Side-chain mutations in a minibinder against an OmpA-like domain

The site on this OmpA-like domain-containing protein from Pseudomonadota posed a mixed chemical problem. A helix bearing two arginines, a tyrosine and a leucine lay beside loops that offered an aspartate, small side chains and exposed backbone, so a binder faced both signs of charge and nonpolar surface within a small area. All structures and binding changes described here were computational predictions, not experimental observations.

Target sequence: MKKTVTALTLALAASSFAYANTEPTSYWVSSNGKVVKDGFDGCVKTTQWKAEDAYICTGEKVEEPAVAAPAPAAPVYQNVEQSLTVYFPNDVAKVSAANQARLAEFAGNISSTMKDVEGVMVSGHASSPGADGYNMRLSQRRANNVVSELNKLGVHNSTVNAYGETDLVYDANGKEDQERSRRVVIDVNGKKQVN

Starting 79-residue minibinder: PEFLKRLGITDEQVEDRVEVYQDNAKEEGTTLEELMDQVKKGVKDNYGAKEEDEDFKEFIAFMRPLLEQVIKEVAEANQ

Predicted structure:
């Protein structure tokens, strides 16, 4: 609510500084450098008048200004990556309620920790049982369904990759872990302000 | 059907499987015979059915008209 009230006023002030190739002055000065007076001993203000320069007109003794605080440092950004893997039962591409909850938590973490999302990659996978062509399409449908959920959560512009059964997960004995092979991997990269 | 329960196949798995076959046919121009070969391999690999089993034969008979419809719909869309 409050943000709409201030937008018009501040934009005009910012653009004024883009044209300064000379230092603006608050009062008209004569060719000899003295402030021009009106007929009532007041100073003639320019359109660039600033309240902080009022002392120039009054002639008050000016103490040396306190050293201004340093300007805030420029923002510093760090590359960050976040990843989530969700798993699927055999022959299923539907995103379960449990996986919807995991995706919602992931999307919330992205929005709270990343300044700018630069890329979203969604990679679909299947386990080895079944025909190669079938598993390629199953993995693609899994990834597409996850992208649909991400879109509902405000995570857009995903790149979809489908691997079928060509990128399997193995256990410590070198045997395929089929439950962990049936997955979609979401990789998000972006920037985080660190200062 | 009871043979689906005996194989351990849910209605959701059938529905998702048909949708996968639709995607396959659209993307690759797969023939009915090729799709049926994928069905046979899938039911053997994923559900342990053997070709001599009645449940296998019933599953193949169940899936064939679904895949015929898939091929028909893809062919009509490509006209």
């Amino acid at each position: 609510m409050k943000k709409t009230v201030t937008a018009l006023t501040l934009a005009l002030a910012a653009s004024s500084f883009a044209y300064a190739n000379t230092e603006p002055t608050s009062y008209w000065v004569s060719s000899n450098g003295k402030v021009v007076k009106d007929g009532f001993d007041g100073c003639v203000k320019t359109t660039q008048w600033k309240a902080e320069d009022a002392y120039i007109c009054t002639g008050e003794k000016v103490e040396e200004p306190a050293v201004a605080a340093p300007a805030p440092a420029a923002p510093v950004y760090q590359n960050v990556e976040q990843s989530l893997t969700v798993y699927f039962p055999n022959d299923v591409a539907k995103v379960s309620a449990a996986n919807q909850a995991r995706l919602a938590e992931f999307a919330g973490n992205i929005s709270s920790t990343m300044k700018d999302v630069e890329g979203v990659m969604v990679s679909g996978h299947a386990s080895s049982p079944g025909a190669d062509g079938y598993n390629m399409r199953l993995s693609q449908r899994r990834a597409n369904n996850v992208v649909s959920e991400l879109n509902k959560l405000g995570v857009h512009n995903s790149t979809v990759n489908a691997y079928g059964e060509t990128d399997l997960v193995y256990d410590a004995n070198g045997k395929e872990d089929q439950e962990r092979s049936r997955r979609v991997v979401i990789d998000v990269n972006g920037k985080k302000q660190v200062n | 059907p009871e043979f689906l329960k005996r194989l351990g196949i849910t209605d959701e798995q059938v529905e998702d499987r048909v949708e996968v076959y639709q995607d396959n046919a659209k993307e690759e121009g797969t023939t009915l015979e090729e799709l049926m070969d994928q069905v046979k391999k899938g039911v053997k690999d994923n559900y342990g059915a053997k070709e001599e089993d009645e449940d296998f034969k019933e599953f193949i008979a169940f899936m064939r008209p679904l895949l015929e419809q898939v091929i028909k719909e893809v062919a009509e869309a490509n006209q």

Each step made one mutation in the best design so far, and only improvements were carried forward. The first, p.Glu27Gly, removed a side chain in binder helix 2 that rested against target Arg137. The predicted effect was negative. Glycine made no steady target contact, and although binder Asn24 gained a hydrogen bond to Arg137, this probably did not offset the lost packing and glycine's low helix propensity.

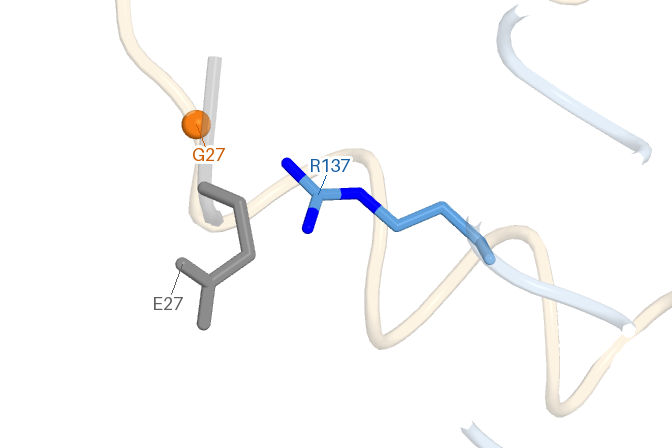
The p.Glu27Gly site beside target Arg137, with the old side chain in gray, the new residue in orange and the target in blue. The close-ups each come from a single predicted structure, whose polar contacts are dashed; some don't hold up in repeat predictions, and the text doesn't count them.

In the same helix, p.Tyr21Leu replaced a ring that lay against target Tyr134. Predicted binding was essentially unchanged, and tyrosine was retained. Leucine also touched Tyr134, suggesting that this contact did not require an aromatic ring. Elsewhere, binder Asn46 lost its hydrogen bond to target Asn90.

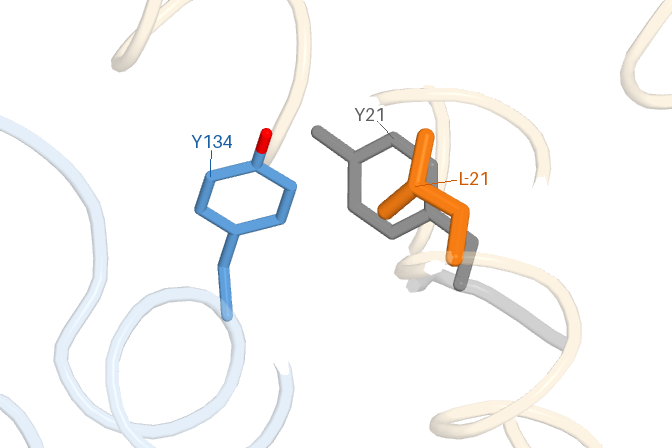
Mutation p.Tyr21Leu with target Tyr134.

Next, p.Glu28Arg reversed the charge of a residue that formed a salt bridge with target Arg137. It was predicted to destabilize the complex greatly. The variant could not be placed reliably on the target, but repulsion between the two arginines was a plausible cause.

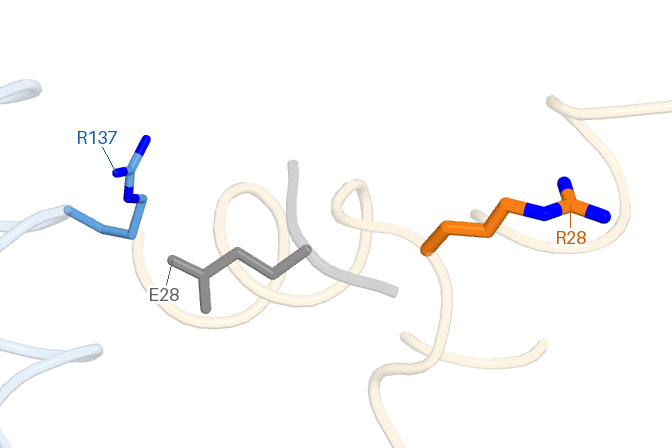
Mutation p.Glu28Arg, overlaid on the earlier design's pose, with target Arg137.

In binder helix 3, p.Tyr47Asp replaced a hydrogen-bond partner of target Asp91. This was computed to be highly unfavorable. Asp47 held no steady contact, binder Gln13 lost its contacts with target Asn90 and Asp91, and binder Asp16 lost its hydrogen bond to the backbone of target Ala93. The tyrosine may therefore have helped seat this whole loop against the binder.

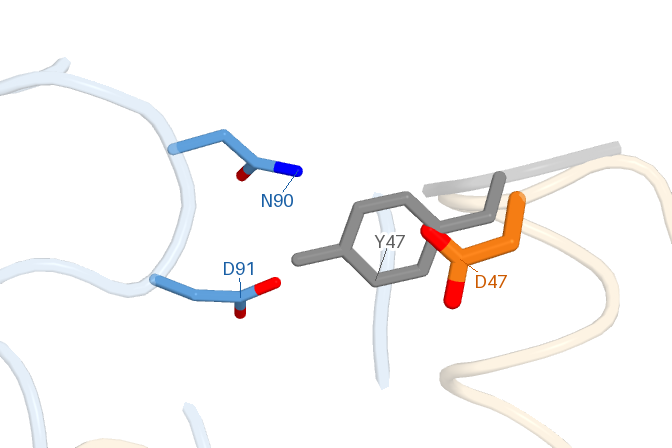
Mutation p.Tyr47Asp with target Asn90 and Asp91.

The mutation p.Glu19Asp shortened a helix 2 side chain that both touched target Arg141 and formed a salt bridge with it. The predicted effect was neutral, so glutamate stayed. Asp19 kept the packing without the bridge, a loss perhaps balanced by new contacts from binder Glu12 and Asp16 to target Lys94 and Ala93, respectively.

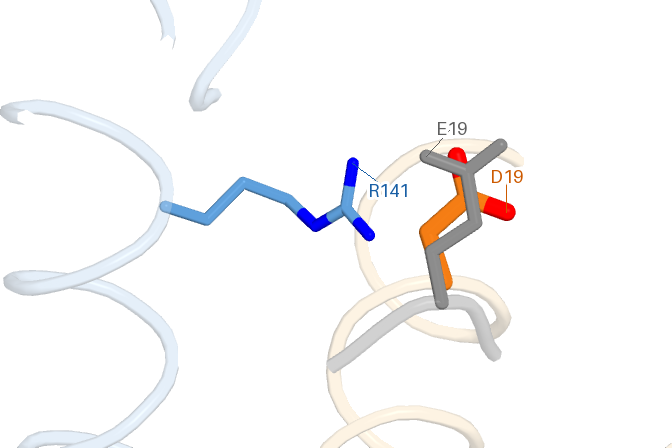
Mutation p.Glu19Asp with target Arg141.

In binder helix 4, p.Phe59Tyr added a hydroxyl to a residue with no steady target contact. It was predicted to stabilize the complex, and the variant became the best design so far. Tyr59 also lay outside the interface, so the contacts did not explain the gain.

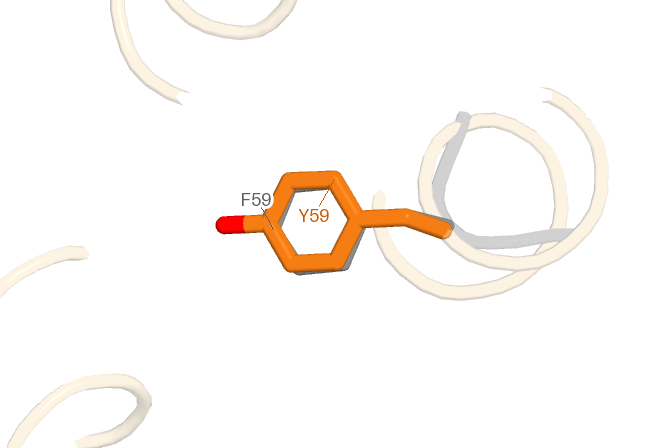
Mutation p.Phe59Tyr, with no target residue near enough to be drawn.

With Tyr59 in place, p.Asp23Asn neutralized a helix 2 residue that formed a salt bridge with target Arg141. The predicted effect was strongly negative. No dependable bound arrangement emerged, but because asparagine nearly matches aspartate in size, the missing charge was the likely cause.

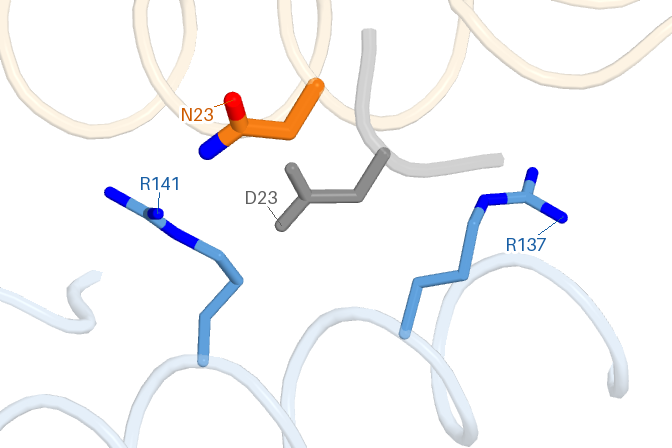
Mutation p.Asp23Asn with target Arg137 and Arg141.

At the same position, p.Asp23Glu kept the charge facing target Arg141 and added one methylene. Computed binding became far less favorable. Glu23 only grazed Arg141, and binder Glu28 lost its salt bridge to target Arg137, while binder Asn24 gained a hydrogen bond to that arginine. Charge alone was apparently insufficient: the carboxylate also had to sit at a suitable distance from the helix.

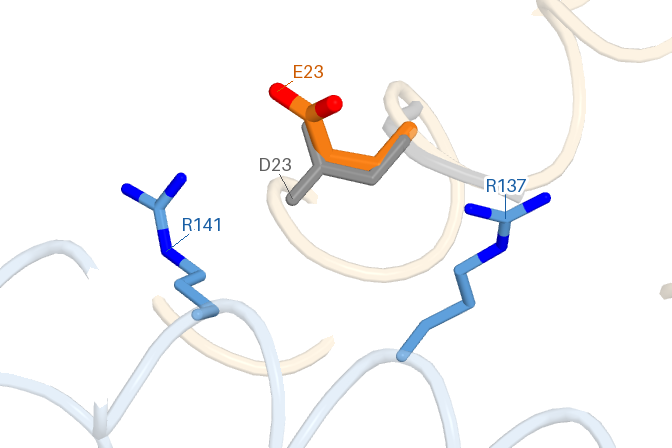
Mutation p.Asp23Glu with target Arg137 and Arg141.

The next step, p.Val20Gln, altered a helix 2 residue nestled against target Tyr134, Arg137 and Leu138. A large destabilization of the complex was predicted. The variant's placement was uncertain, though a longer, polar side chain probably fitted poorly among the ring and hydrocarbon segments that surrounded valine.

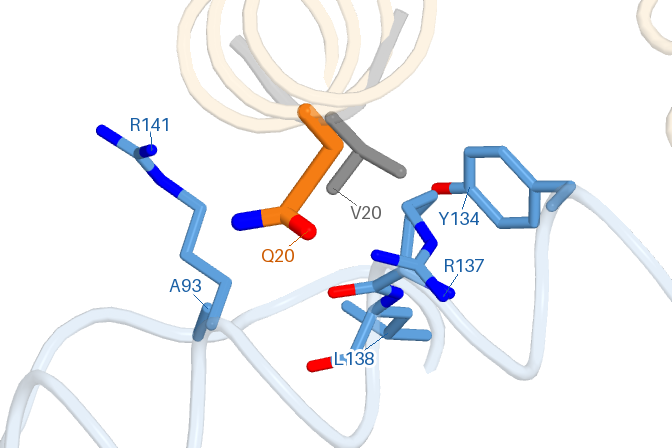
Mutation p.Val20Gln, overlaid on the earlier design's pose, with target Ala93, Tyr134, Arg137, Leu138 and Arg141.

Back at binder position 23, p.Asp23Ala removed the carboxylate paired with target Arg141. It was computed to be very unfavorable. Alanine had no lasting target contact, and added packing of binder Arg17 and Glu28 against target Asp91 and Arg137, respectively, seemed a poor substitute for the salt bridge.

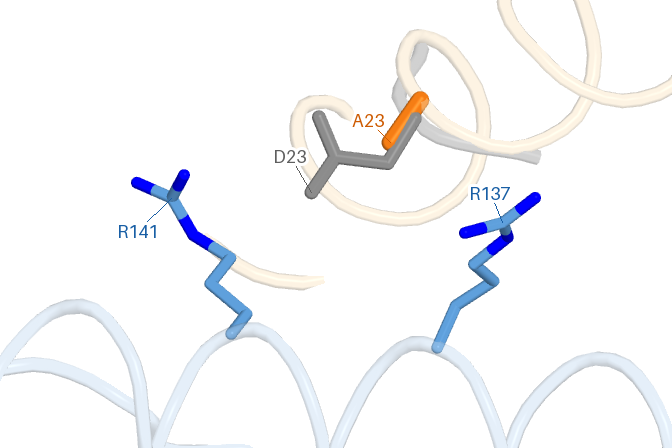
Mutation p.Asp23Ala with target Arg137 and Arg141.

With p.Val20Leu, the residue touching target Tyr134, Arg137 and Leu138 grew larger but stayed nonpolar. The predicted effect was sharply negative, and the bound geometry could not be assigned with confidence. Together with the glutamine result, this suggested a space suited to valine's compact shape, where hydrophobicity alone was not enough.

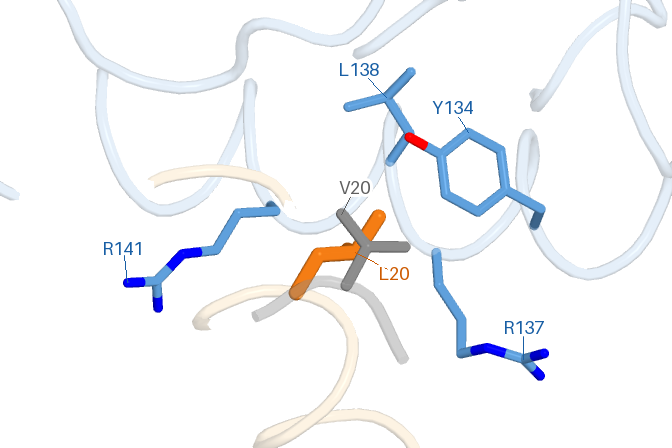
Mutation p.Val20Leu with target Tyr134, Arg137, Leu138 and Arg141.

The mutation p.Gln13Asp replaced a helix 2 amide that hydrogen-bonded to the backbone of target Asn90 and leaned on target Asp91. It was predicted to destabilize the complex severely. No reliable pose was obtained, but aspartate lacks glutamine's reach and hydrogen-bond donor, and its charge may have repelled Asp91.

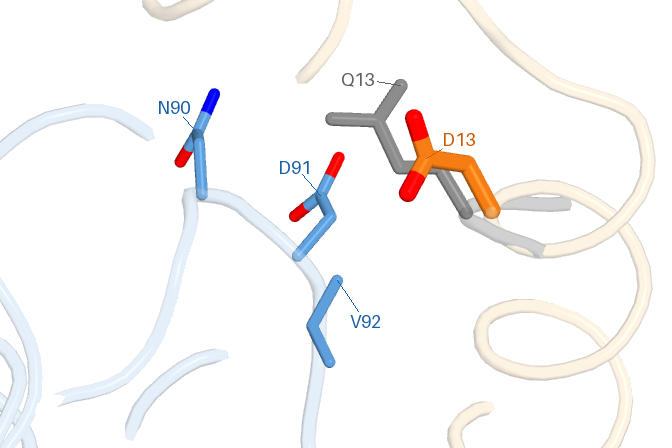
Mutation p.Gln13Asp, overlaid on the earlier design's pose, with target Asn90, Asp91 and Val92.

Then p.Tyr47Leu put an aliphatic side chain in place of the tyrosine hydrogen-bonded to target Asp91. The computed result was highly unfavorable. Leu47 made no steady contact, binder Gln13 again lost its hold on target Asn90 and Asp91, and binder Asp16 parted from target Val92. Since acidic and nonpolar replacements behaved alike, loss of tyrosine's reach and hydroxyl was the simplest explanation.

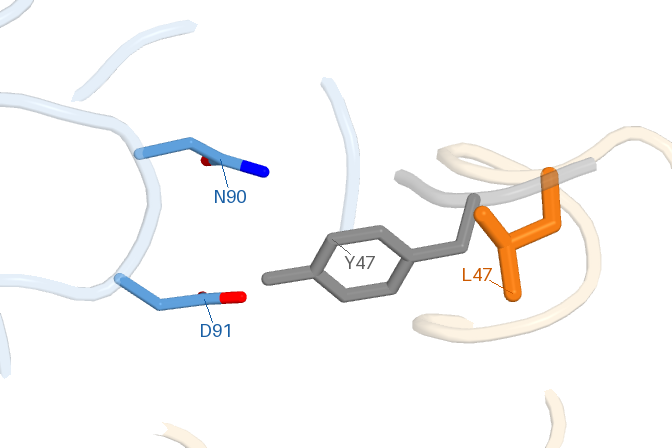
Mutation p.Tyr47Leu with target Asn90 and Asp91.

In helix 2, p.Arg17Lys exchanged the cation that formed a salt bridge with target Asp91 and touched target Tyr134. The predicted effect was positive, and Lys17 joined Tyr59 in the best design so far. Lysine preserved both interactions and also packed against Asp91, perhaps because its slimmer end fitted better between loop and helix.

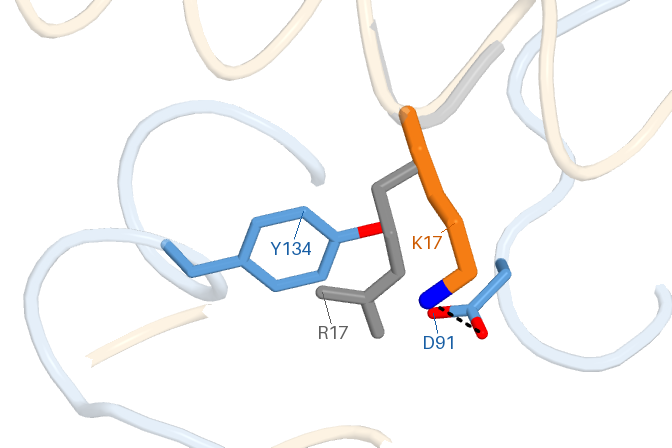
Mutation p.Arg17Lys with target Asp91 and Tyr134.

On that design, p.Gln38Ala truncated a helix 3 residue then in contact with target Ala131 and Tyr134. The complex was predicted to be much less stable. Alanine scarcely reached Ala131, binder Asn24 lost a hydrogen bond to the backbone of target Gly133, and binder Glu28 lost its salt bridge to target Arg137. Glutamine thus appeared to support neighboring contacts as well as its own.

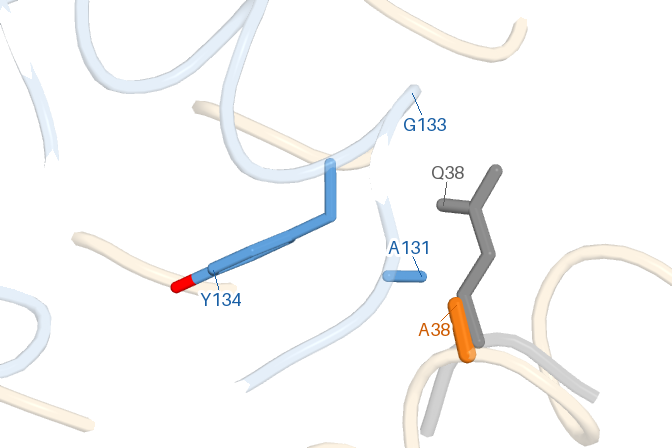
Mutation p.Gln38Ala with target Ala131, Gly133 and Tyr134.

One helical turn along, p.Lys41Asn changed a side chain lying across target Gly130 and Ala131. This was computed to be strongly unfavorable. The variant's contacts could not be established, but short, polar asparagine probably could not cover the loop as lysine's methylene chain had.

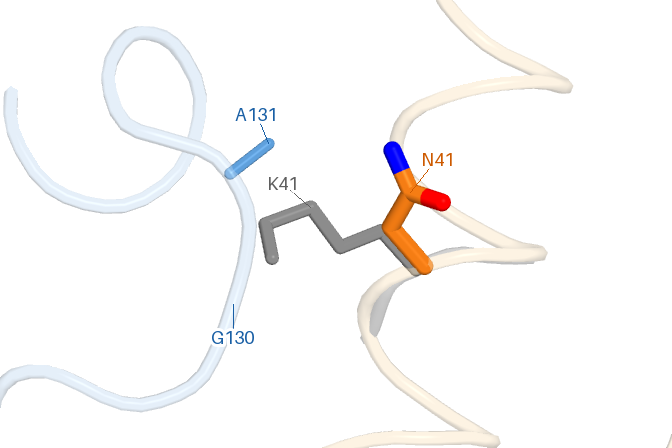
Mutation p.Lys41Asn, overlaid on the earlier design's pose, with target Gly130 and Ala131.

The mutation p.Glu28Asp shortened the acid that formed a salt bridge with target Arg137. It was computed to be favorable and was kept. Asp28 made the same bridge, so the contacts alone did not explain the gain, although a shorter side chain may lose less freedom on binding.

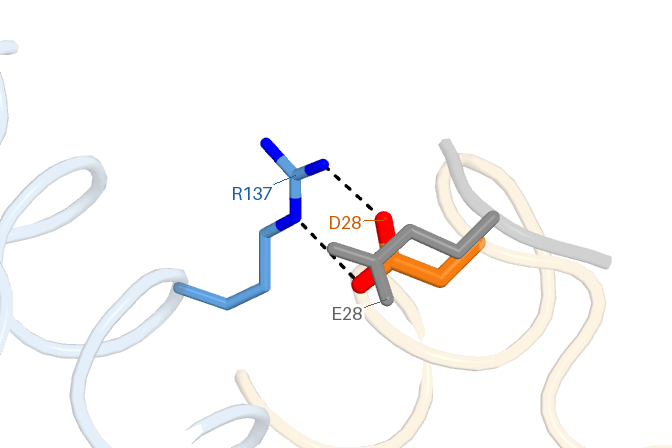
Mutation p.Glu28Asp with target Arg137.

The best design overall combined p.Arg17Lys, p.Glu28Asp and p.Phe59Tyr. It was predicted to form a far more stable complex than the starting design, and its interface was modelled with confidence.

Final sequence: PEFLKRLGITDEQVEDKVEVYQDNAKEDGTTLEELMDQVKKGVKDNYGAKEEDEDFKEYIAFMRPLLEQVIKEVAEANQ

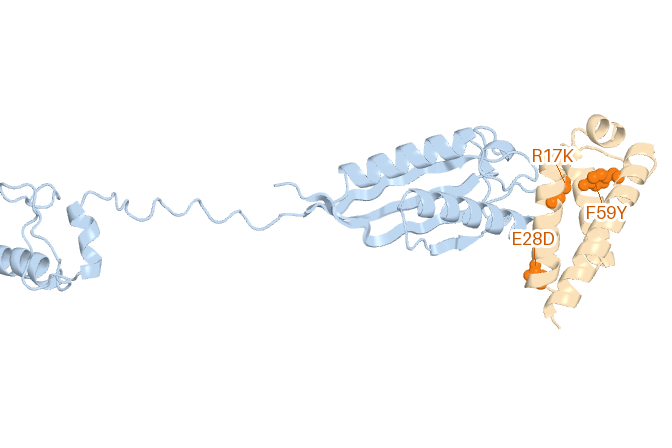
The whole final complex, with the target in pale blue, the binder in pale orange and the side chains that differ from the start as orange spheres.

Against this target, the predictions favored an interface carried by binder helices 2 and 3. Facing the target helix, they favored a compact valine at position 20 and short acids at positions 23 and 28, paired with target Arg141 and Arg137, respectively. Around target Asp91, they favored lysine at binder position 17 and the hydrogen-bonding side chains of binder Gln13 and Tyr47. The long side chains of binder Gln38 and Lys41 suited the target loop at Gly130 and Ala131. Binder positions 19 and 21 tolerated aspartate and leucine, respectively, and tyrosine was preferred at position 59 for no evident interfacial reason.

The predictions disfavored enlarging binder Val20, lengthening or neutralizing Asp23, and shortening the side chains at positions 13, 38, 41 or 47. They also argued against glycine at position 27 and against placing like charges opposite target Arg137 or Asp91. Even mutations that preserved charge could shift predicted binding in either direction, so side-chain length deserved as much attention as charge.